# Fitting an antibody Fv to a major tail protein

This site on the major tail protein sets greasy side chains among acidic and basic ones, across a helix, neighbouring strands and loops. A binder must cover the nonpolar surface while finding partners for the polar groups it strips of water.

Target sequence: MKDYTYTIEVKGKTKKKTVLTFFYKGEKFGTRTSTKPPEAFEAYAVVEEPGQAPGILAVGKIKTCEQNTREMNNFYSRTGRQEKAFTILLK

Starting Fv: VH: EVQLQQSGAELVKPGASVKLSCTSSGFTSNFYFMQWVKQRPEEGLEWIGRIFQNTGRTKYDPKFQGKATITVDTSSNTAYLQLNSLTSEDTALYYCTREDPESFILFEYWGQGTLVTVSA VL: DIQMTQSPASLSASVGETVTITCRASGNINGFLSWFQQKQGKSPQLLVYSSSKLVDGVPSRFSGSGSGTQYSLKINSLQPEDFGTYYCQHNYGSTITFGGGTKLEIK

Predicted complex (target, then binder):
């Protein structure tokens, strides 16, 4: 998914806040803040719908994001929805 | 024992706004739609729109763009329908409805409906 | 958006008869069509989803069929409790549209 980019920053005086910012075609569409260190985040999952900006479905471990992606795409397929989910690896 | 419990009837003046609620209980899934349906006696059922609880994203029928705003409070498992600039055309029964989270059958569970009456 | 044409608008039948209600979509809805029953003063109840699948607890005298743009609900051997209004609904794609309804009156 080459149109998706992200940044990861460690913020706060104690450096204990991890902030992930997500972009689609250069436009910010989501932010997540966590107390976990940056290396805890391996992937994120997004939802796309025609005519709307993407949404964040999950952020974290690869297996968790892939599971959420499969489950949501099954729901979308079985219910005739136009939404699609994707897992995107960090780095 | 899944339930959708809707807020009570509303009597409101033209031009006002109203906010209806729908609280769900007994469901096991984090991923579902809450959908809203309007019913006037002569026109049958009209889909207003839905909210995807997981992301907060909404979709509306074009006829309700600007009229309706759907929101959710995940901590109380409550969805809301706000109706703006009320007219006599908005006098109707309003239902919330959602899918079964295990079978993914859309519109399987319905609330009891909330009557909104717009009167001068 | 896809429009739903439901017919007939009203129907009278006797107990024991078989009736058929139809819905036509203005475009292909790939079998994502549901049927609802609404009794006076009650919330709608889903009877059929995905064109032909019955919700658990719905009597087998109800059956749905169709594909593409043409769909039907058949009620065999009508019972007094089948009185009410029936709605089809397409739920394919980005929006959802109900048919205009069919009022079933028992003679």

All structures and binding changes here are computed predictions, not experimental observations. Binder residues are marked heavy or light and numbered sequentially along each chain. Each design is made from the best so far, called the incumbent, and compared with it.

## Design 1: heavy S103T, light N91S and light G93K

Binding is examined for heavy S103T with light N91S and G93K, and the prediction is a loss. Originally, the backbone of heavy S103 (CDR-H3) hydrogen-bonds to target R78, while those of light N91 and G93 (CDR-L3) bond to target R81. The variant has no reliable pose, and blame cannot be assigned among its replacements. None is kept.

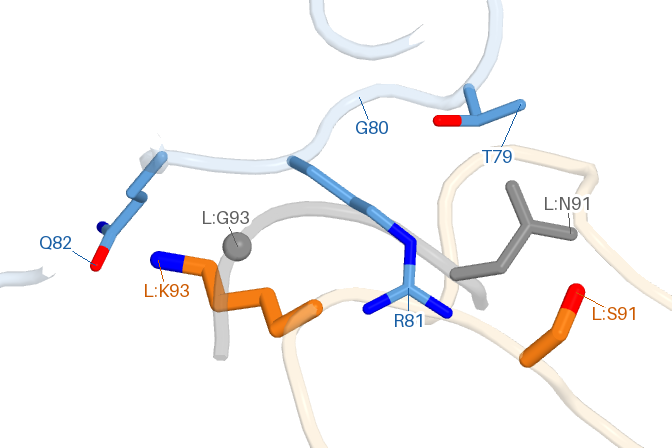
Light G93K and N91S near target T79 to Q82, with old side chains gray, new ones orange and target residues blue. Dashes in these pictures mark polar contacts in a single prediction; the text goes by what most predictions agree on, which may be fewer bonds.

## Design 2: light G93K

Introducing light G93K alone is predicted to lower binding. The glycine's backbone bonds to target R81 and to the backbone of target G80. A long side chain may disturb that close approach in this background, but the new complex is too uncertain to tell. Glycine stays.

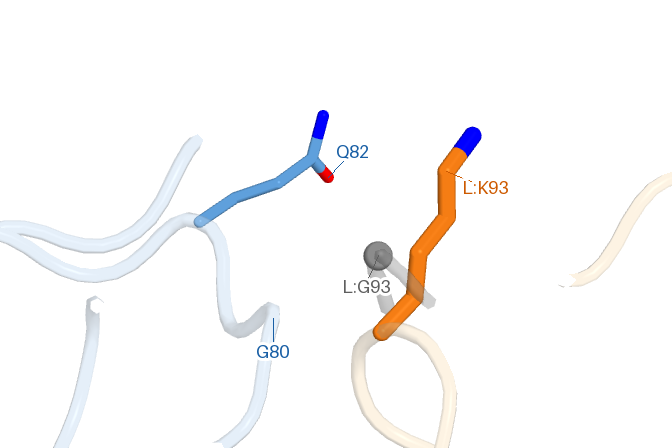
Light G93K beside target G80 and Q82.

## Design 3: light S94G

The light S94G variant is predicted to bind far less tightly than the incumbent. This CDR-L3 serine only grazes target Q82, so its contacts do not explain the loss, and the variant cannot be placed reliably. Glycine may make the loop too flexible. The replacement is dropped.

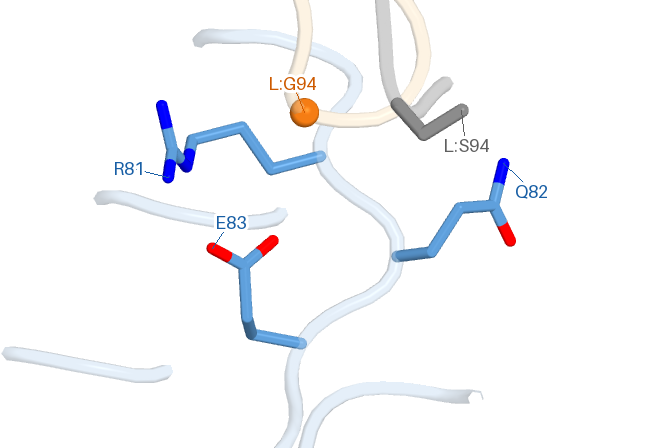
Light S94G near target R81, Q82 and E83.

## Design 4: heavy S103Q

Swapped into the incumbent, heavy S103Q severely impairs modelled binding. Serine meets target R78 through its backbone, which glutamine also has, yet no dependable pose emerges. The loop perhaps lacks room for the longer side chain. Serine remains.

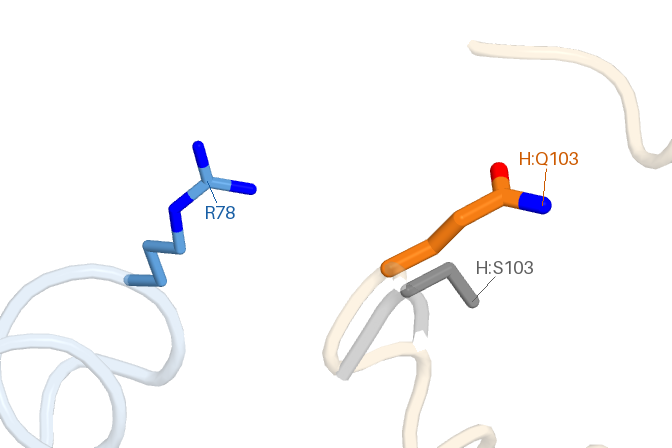
Heavy S103Q beside target R78.

## Design 5: light F32G

For light F32G, the computed result is a large loss of binding. The CDR-L1 phenylalanine rests against target T79 and G80, where the helix ends. Glycine offers no comparable surface, a likely cause, although the variant's placement is uncertain. The ring is retained.

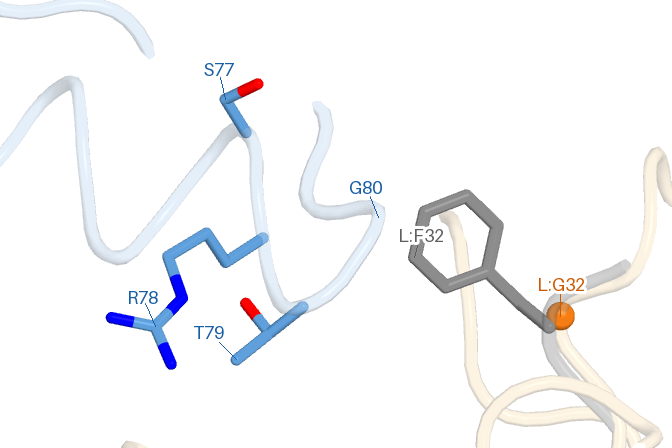
Light F32G, laid onto the earlier design's pose, near target S77 to G80.

## Design 6: heavy L106Y

Introducing heavy L106Y is expected to lower binding sharply. In CDR-H3, leucine fits against target F75 and T79. Tyrosine is longer, more rigid and polar at its tip, so it may crowd this spot, though there is no trustworthy structure to confirm it. The incumbent stands.

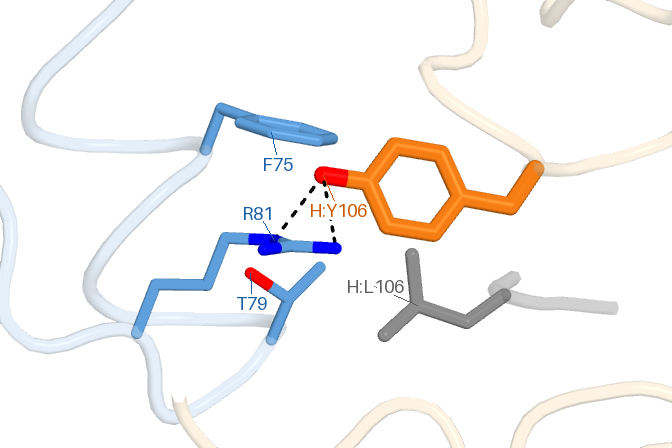
Heavy L106Y among target F75, T79 and R81.

## Design 7: heavy F31K

The heavy F31K variant is predicted to bind far more tightly than the incumbent. Phenylalanine at this CDR-H1 position has no lasting target contact, whereas lysine forms a salt bridge with target E71. Pairing opposite charges at a previously idle position probably drives the gain. Heavy R57 also picks up packing against target V47 and a hydrogen bond to the target P54 backbone. This design becomes the incumbent.

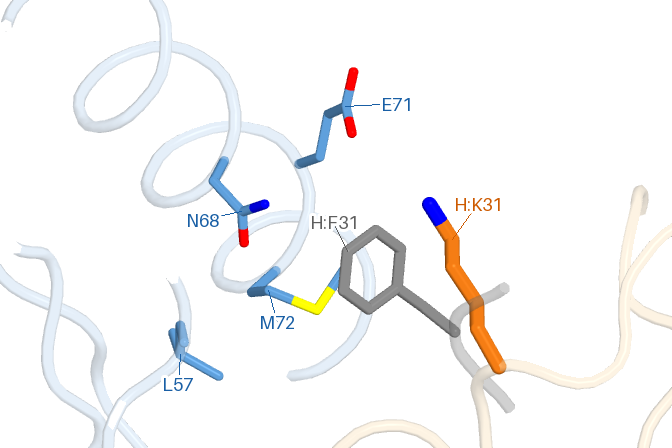
Heavy F31K near target L57, N68, E71 and M72.

## Design 8: heavy S103A

Placed in the incumbent, heavy S103A leaves predicted binding about the same. Alanine preserves the backbone hydrogen bond to target R78. Set beside the glutamine result, this suggests that small size matters more than the hydroxyl. With no clear gain, serine stays.

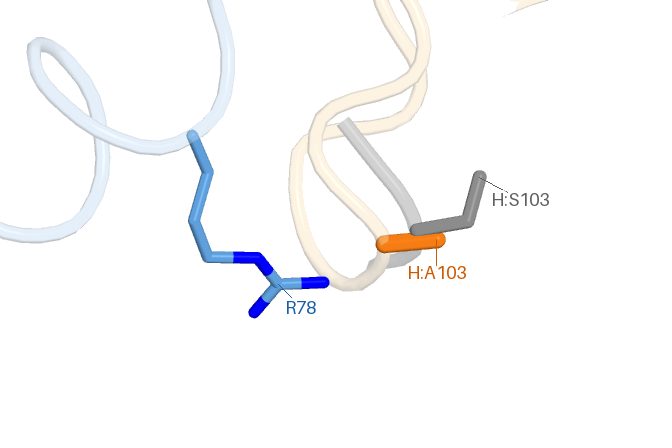
Heavy S103A beside target R78.

## Design 9: light G93E

Binding is examined for light G93E, and the prediction is a large loss. Glycine's backbone bonds to target G80 and R81, but the glutamate variant settles into no credible pose. A nearby arginine, it seems, does not guarantee that an acid will help. The replacement is discarded.

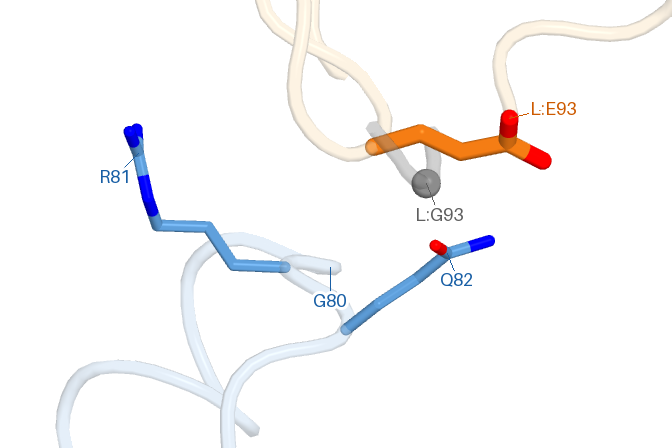
Light G93E near target G80, R81 and Q82.

## Design 10: heavy R57H

Introducing heavy R57H is predicted to lower binding. This CDR-H2 arginine lies against target V47 and G55, pairs with target E49, and hydrogen-bonds to target Q52 and the backbone of target A53 and P54. Histidine bonds only to target A53 and touches target P54 and G55. The link from heavy S103 to target R78 also disappears. Histidine probably lacks the reach and hydrogen-bond donors of arginine, which stays.

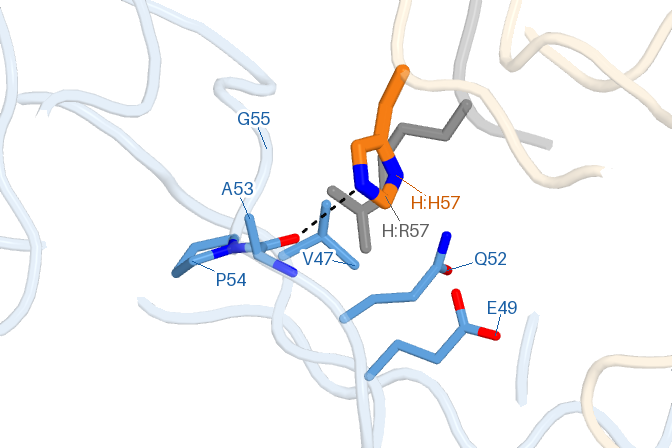
Heavy R57H near target V47, E49 and Q52 to G55.

## Design 11: heavy F33Y, heavy F104I and light N91D

The variant combining heavy F33Y, heavy F104I and light N91D is predicted to bind far less tightly. In the incumbent, heavy F33 (CDR-H1) contacts target F75 and R81, heavy F104 (CDR-H3) covers target N74, F75 and R78, and the light N91 backbone bonds to target R81. The new arrangement is unresolved, and this design cannot separate the replacements' effects. All are set aside.

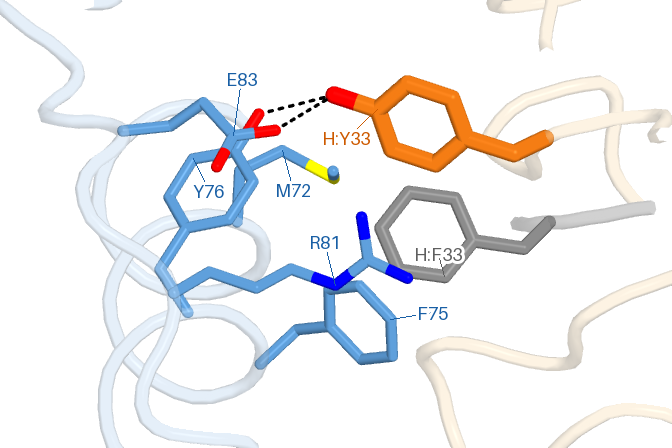
Heavy F33Y among target M72, F75, Y76, R81 and E83.

## Design 12: heavy Y32W

Swapped into the incumbent, heavy Y32W impairs computed binding. The CDR-H1 tyrosine leans on target M72 and F75, while tryptophan makes no persistent contact. The larger ring may not fit the same space, so extra hydrophobic surface brings no extra packing. Tyrosine remains.

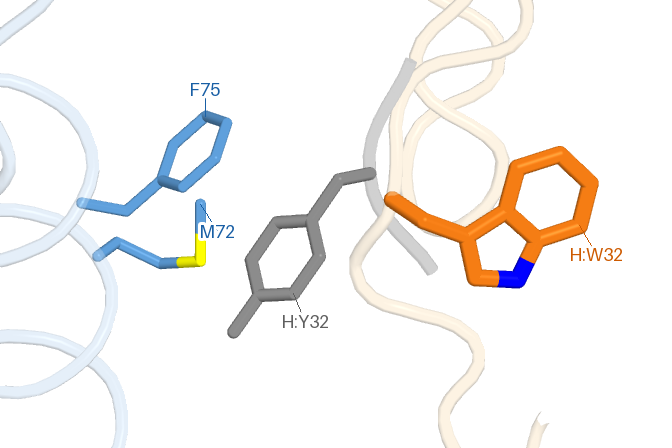
Heavy Y32W near target M72 and F75.

## Design 13: light N91F

For light N91F, the predicted result is a loss relative to the incumbent. Phenylalanine keeps the backbone bond to target R81 and adds packing against target T79, so the contacts do not explain the decline. Asparagine is retained.

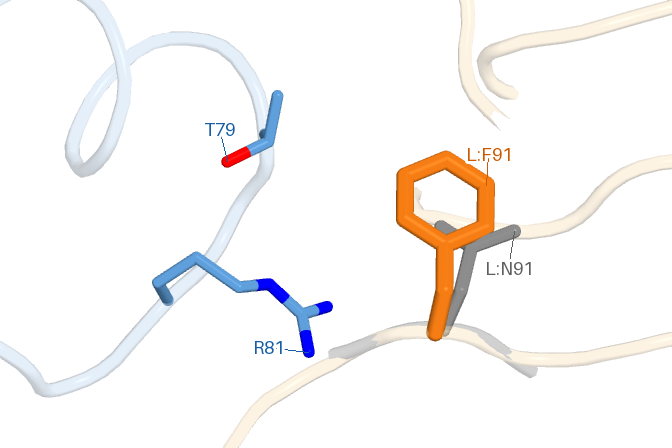
Light N91F beside target T79 and R81.

## Design 14: heavy E102K

Introducing heavy E102K is predicted to raise binding. The CDR-H3 glutamate has no stable contact, whereas lysine lies against target E71 without a salt bridge. Removing a negative charge near that acid plausibly relieves repulsion. Elsewhere, heavy K31 gains a hydrogen bond to target N68, and heavy F33 and R50 add packing, while heavy Y32 leaves target M72 and F75 and heavy R57 leaves target V47. The replacement is carried forward.

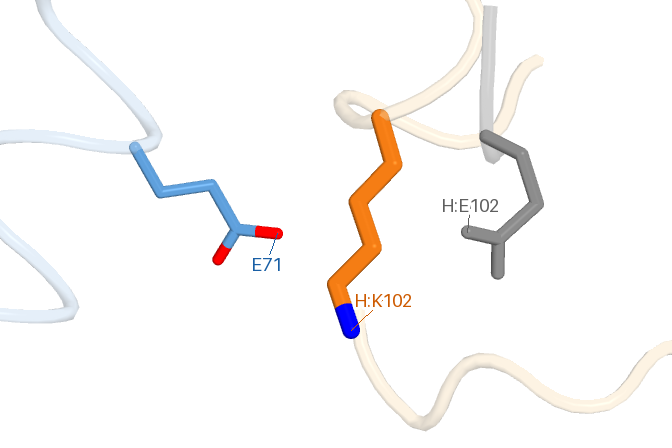
Heavy E102K beside target E71, with the old binder laid onto the new pose.

## Design 15: heavy F33Y

The variant with heavy F33Y alone is expected to bind more tightly than the incumbent. The ring still contacts target F75 and R81, trades target M72 for Y76, and now hydrogen-bonds to target Y76 and E83. The added hydroxyl appears to suit this partly polar spot, even though heavy R57 and K59 lose their salt bridges to target E49.

Design 11's loss therefore more likely arose from its other replacements or its different background. This design becomes the incumbent.

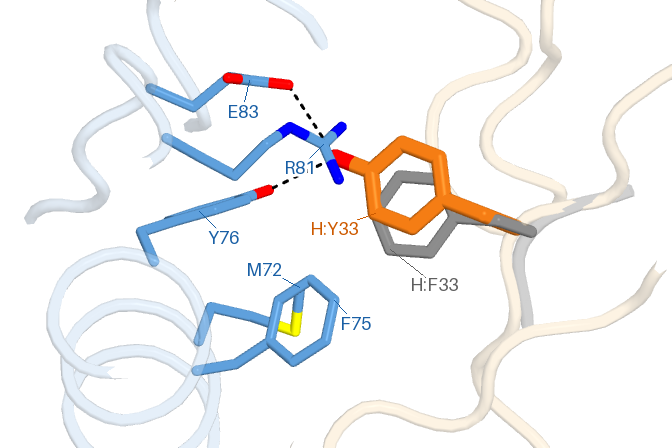
Heavy F33Y among target M72, F75, Y76, R81 and E83.

## Design 16: heavy K102P

Placed in the incumbent, heavy K102P does not appreciably alter modelled binding. Proline touches target E71, as lysine does. Parity with an uncharged residue suggests that design 14 gained mainly by removing glutamate. Lysine stays.

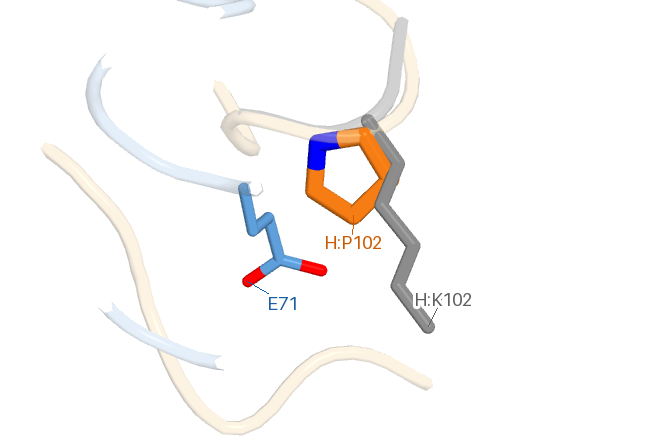
Heavy K102P beside target E71.

## Design 17: heavy N54V, heavy P101V and light G93K

Binding is examined for heavy N54V, heavy P101V and light G93K together, and the prediction is a gain. In CDR-H2, heavy N54 only brushes target R32, I56 and L57, whereas valine makes a nonpolar contact with target L57. Heavy V101 in CDR-H3 keeps proline's contacts with target E71, M72 and F75. Light K93 retains the backbone bond to target G80 and, along with light S94, now presses against target Q82. Heavy Y33 loses its bond to target E83.

No single replacement can take the credit. Light G93K was unfavourable alone in design 2, so here it may be helpful or merely outweighed. All three are kept.

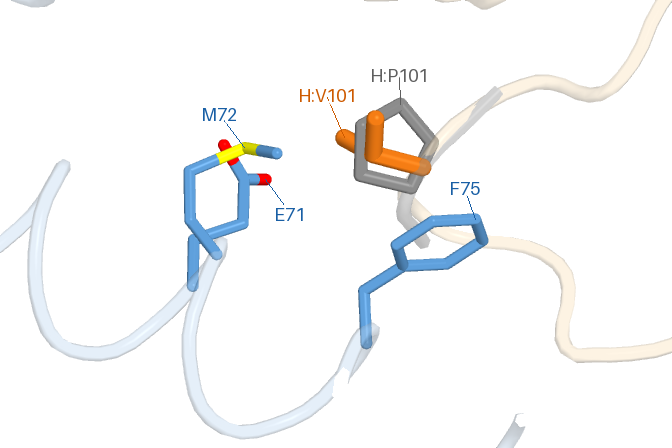
Heavy P101V near target E71, M72 and F75.

## Design 18: heavy R57P

Introducing heavy R57P is predicted to lower binding. Arginine now hydrogen-bonds to the backbone of target F29, A53 and P54 and touches target G55. Proline, with no hydrogen-bond donor, keeps only the last contact. New packing of heavy T55 against target I56 and L57 apparently cannot compensate, and arginine stays.

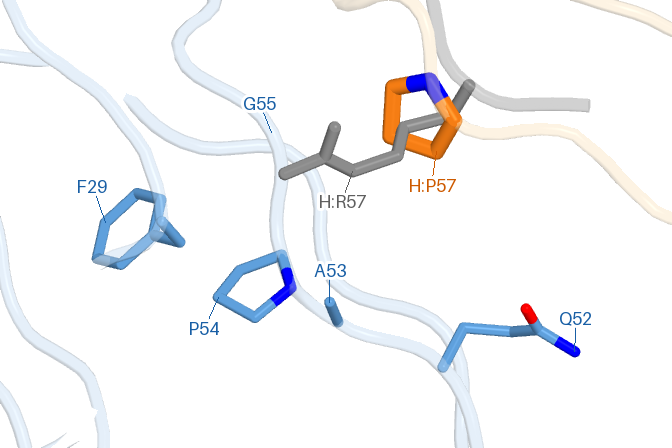
Heavy R57P near target F29 and Q52 to G55.

## What the site asks of a binder

Design 17 is the best overall and is predicted to bind far more tightly than the start, with a confidently modelled interface. It carries heavy F31K, F33Y, N54V, P101V and E102K, plus light G93K.

Final Fv: VH: EVQLQQSGAELVKPGASVKLSCTSSGFTSNKYYMQWVKQRPEEGLEWIGRIFQVTGRTKYDPKFQGKATITVDTSSNTAYLQLNSLTSEDTALYYCTREDVKSFILFEYWGQGTLVTVSA VL: DIQMTQSPASLSASVGETVTITCRASGNINGFLSWFQQKQGKSPQLLVYSSSKLVDGVPSRFSGSGSGTQYSLKINSLQPEDFGTYYCQHNYKSTITFGGGTKLEIK

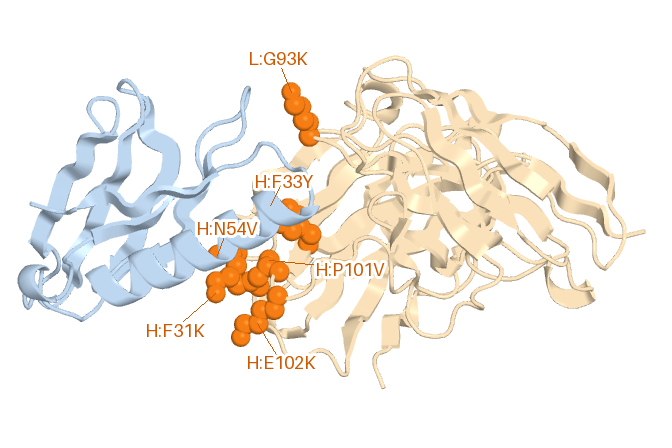
The whole final complex, with the target pale blue, the binder pale orange and side chains that differ from the start as orange spheres.

The predictions favour a nonpolar cover over the target helix and its end, from M72 to G80, supplied by heavy F52, V101, F104 and L106 and light F32. Tyrosine at heavy 33 adds both packing and hydrogen bonds. Near target E71, they favour lysine at heavy 31 and a nonacidic residue at heavy 102. Along the target strands, heavy 57 does best with arginine's long, hydrogen-bonding side chain, and valine at heavy 54 is compatible, though untested alone.

They also favour keeping heavy 103 small and preserving the backbone contact between light 93 and target G80, where lysine is accepted only in combination. The changes to avoid are glycine at light 32 or 94, glutamate at light 93, and larger aromatic side chains at heavy 32, heavy 106 or light 91.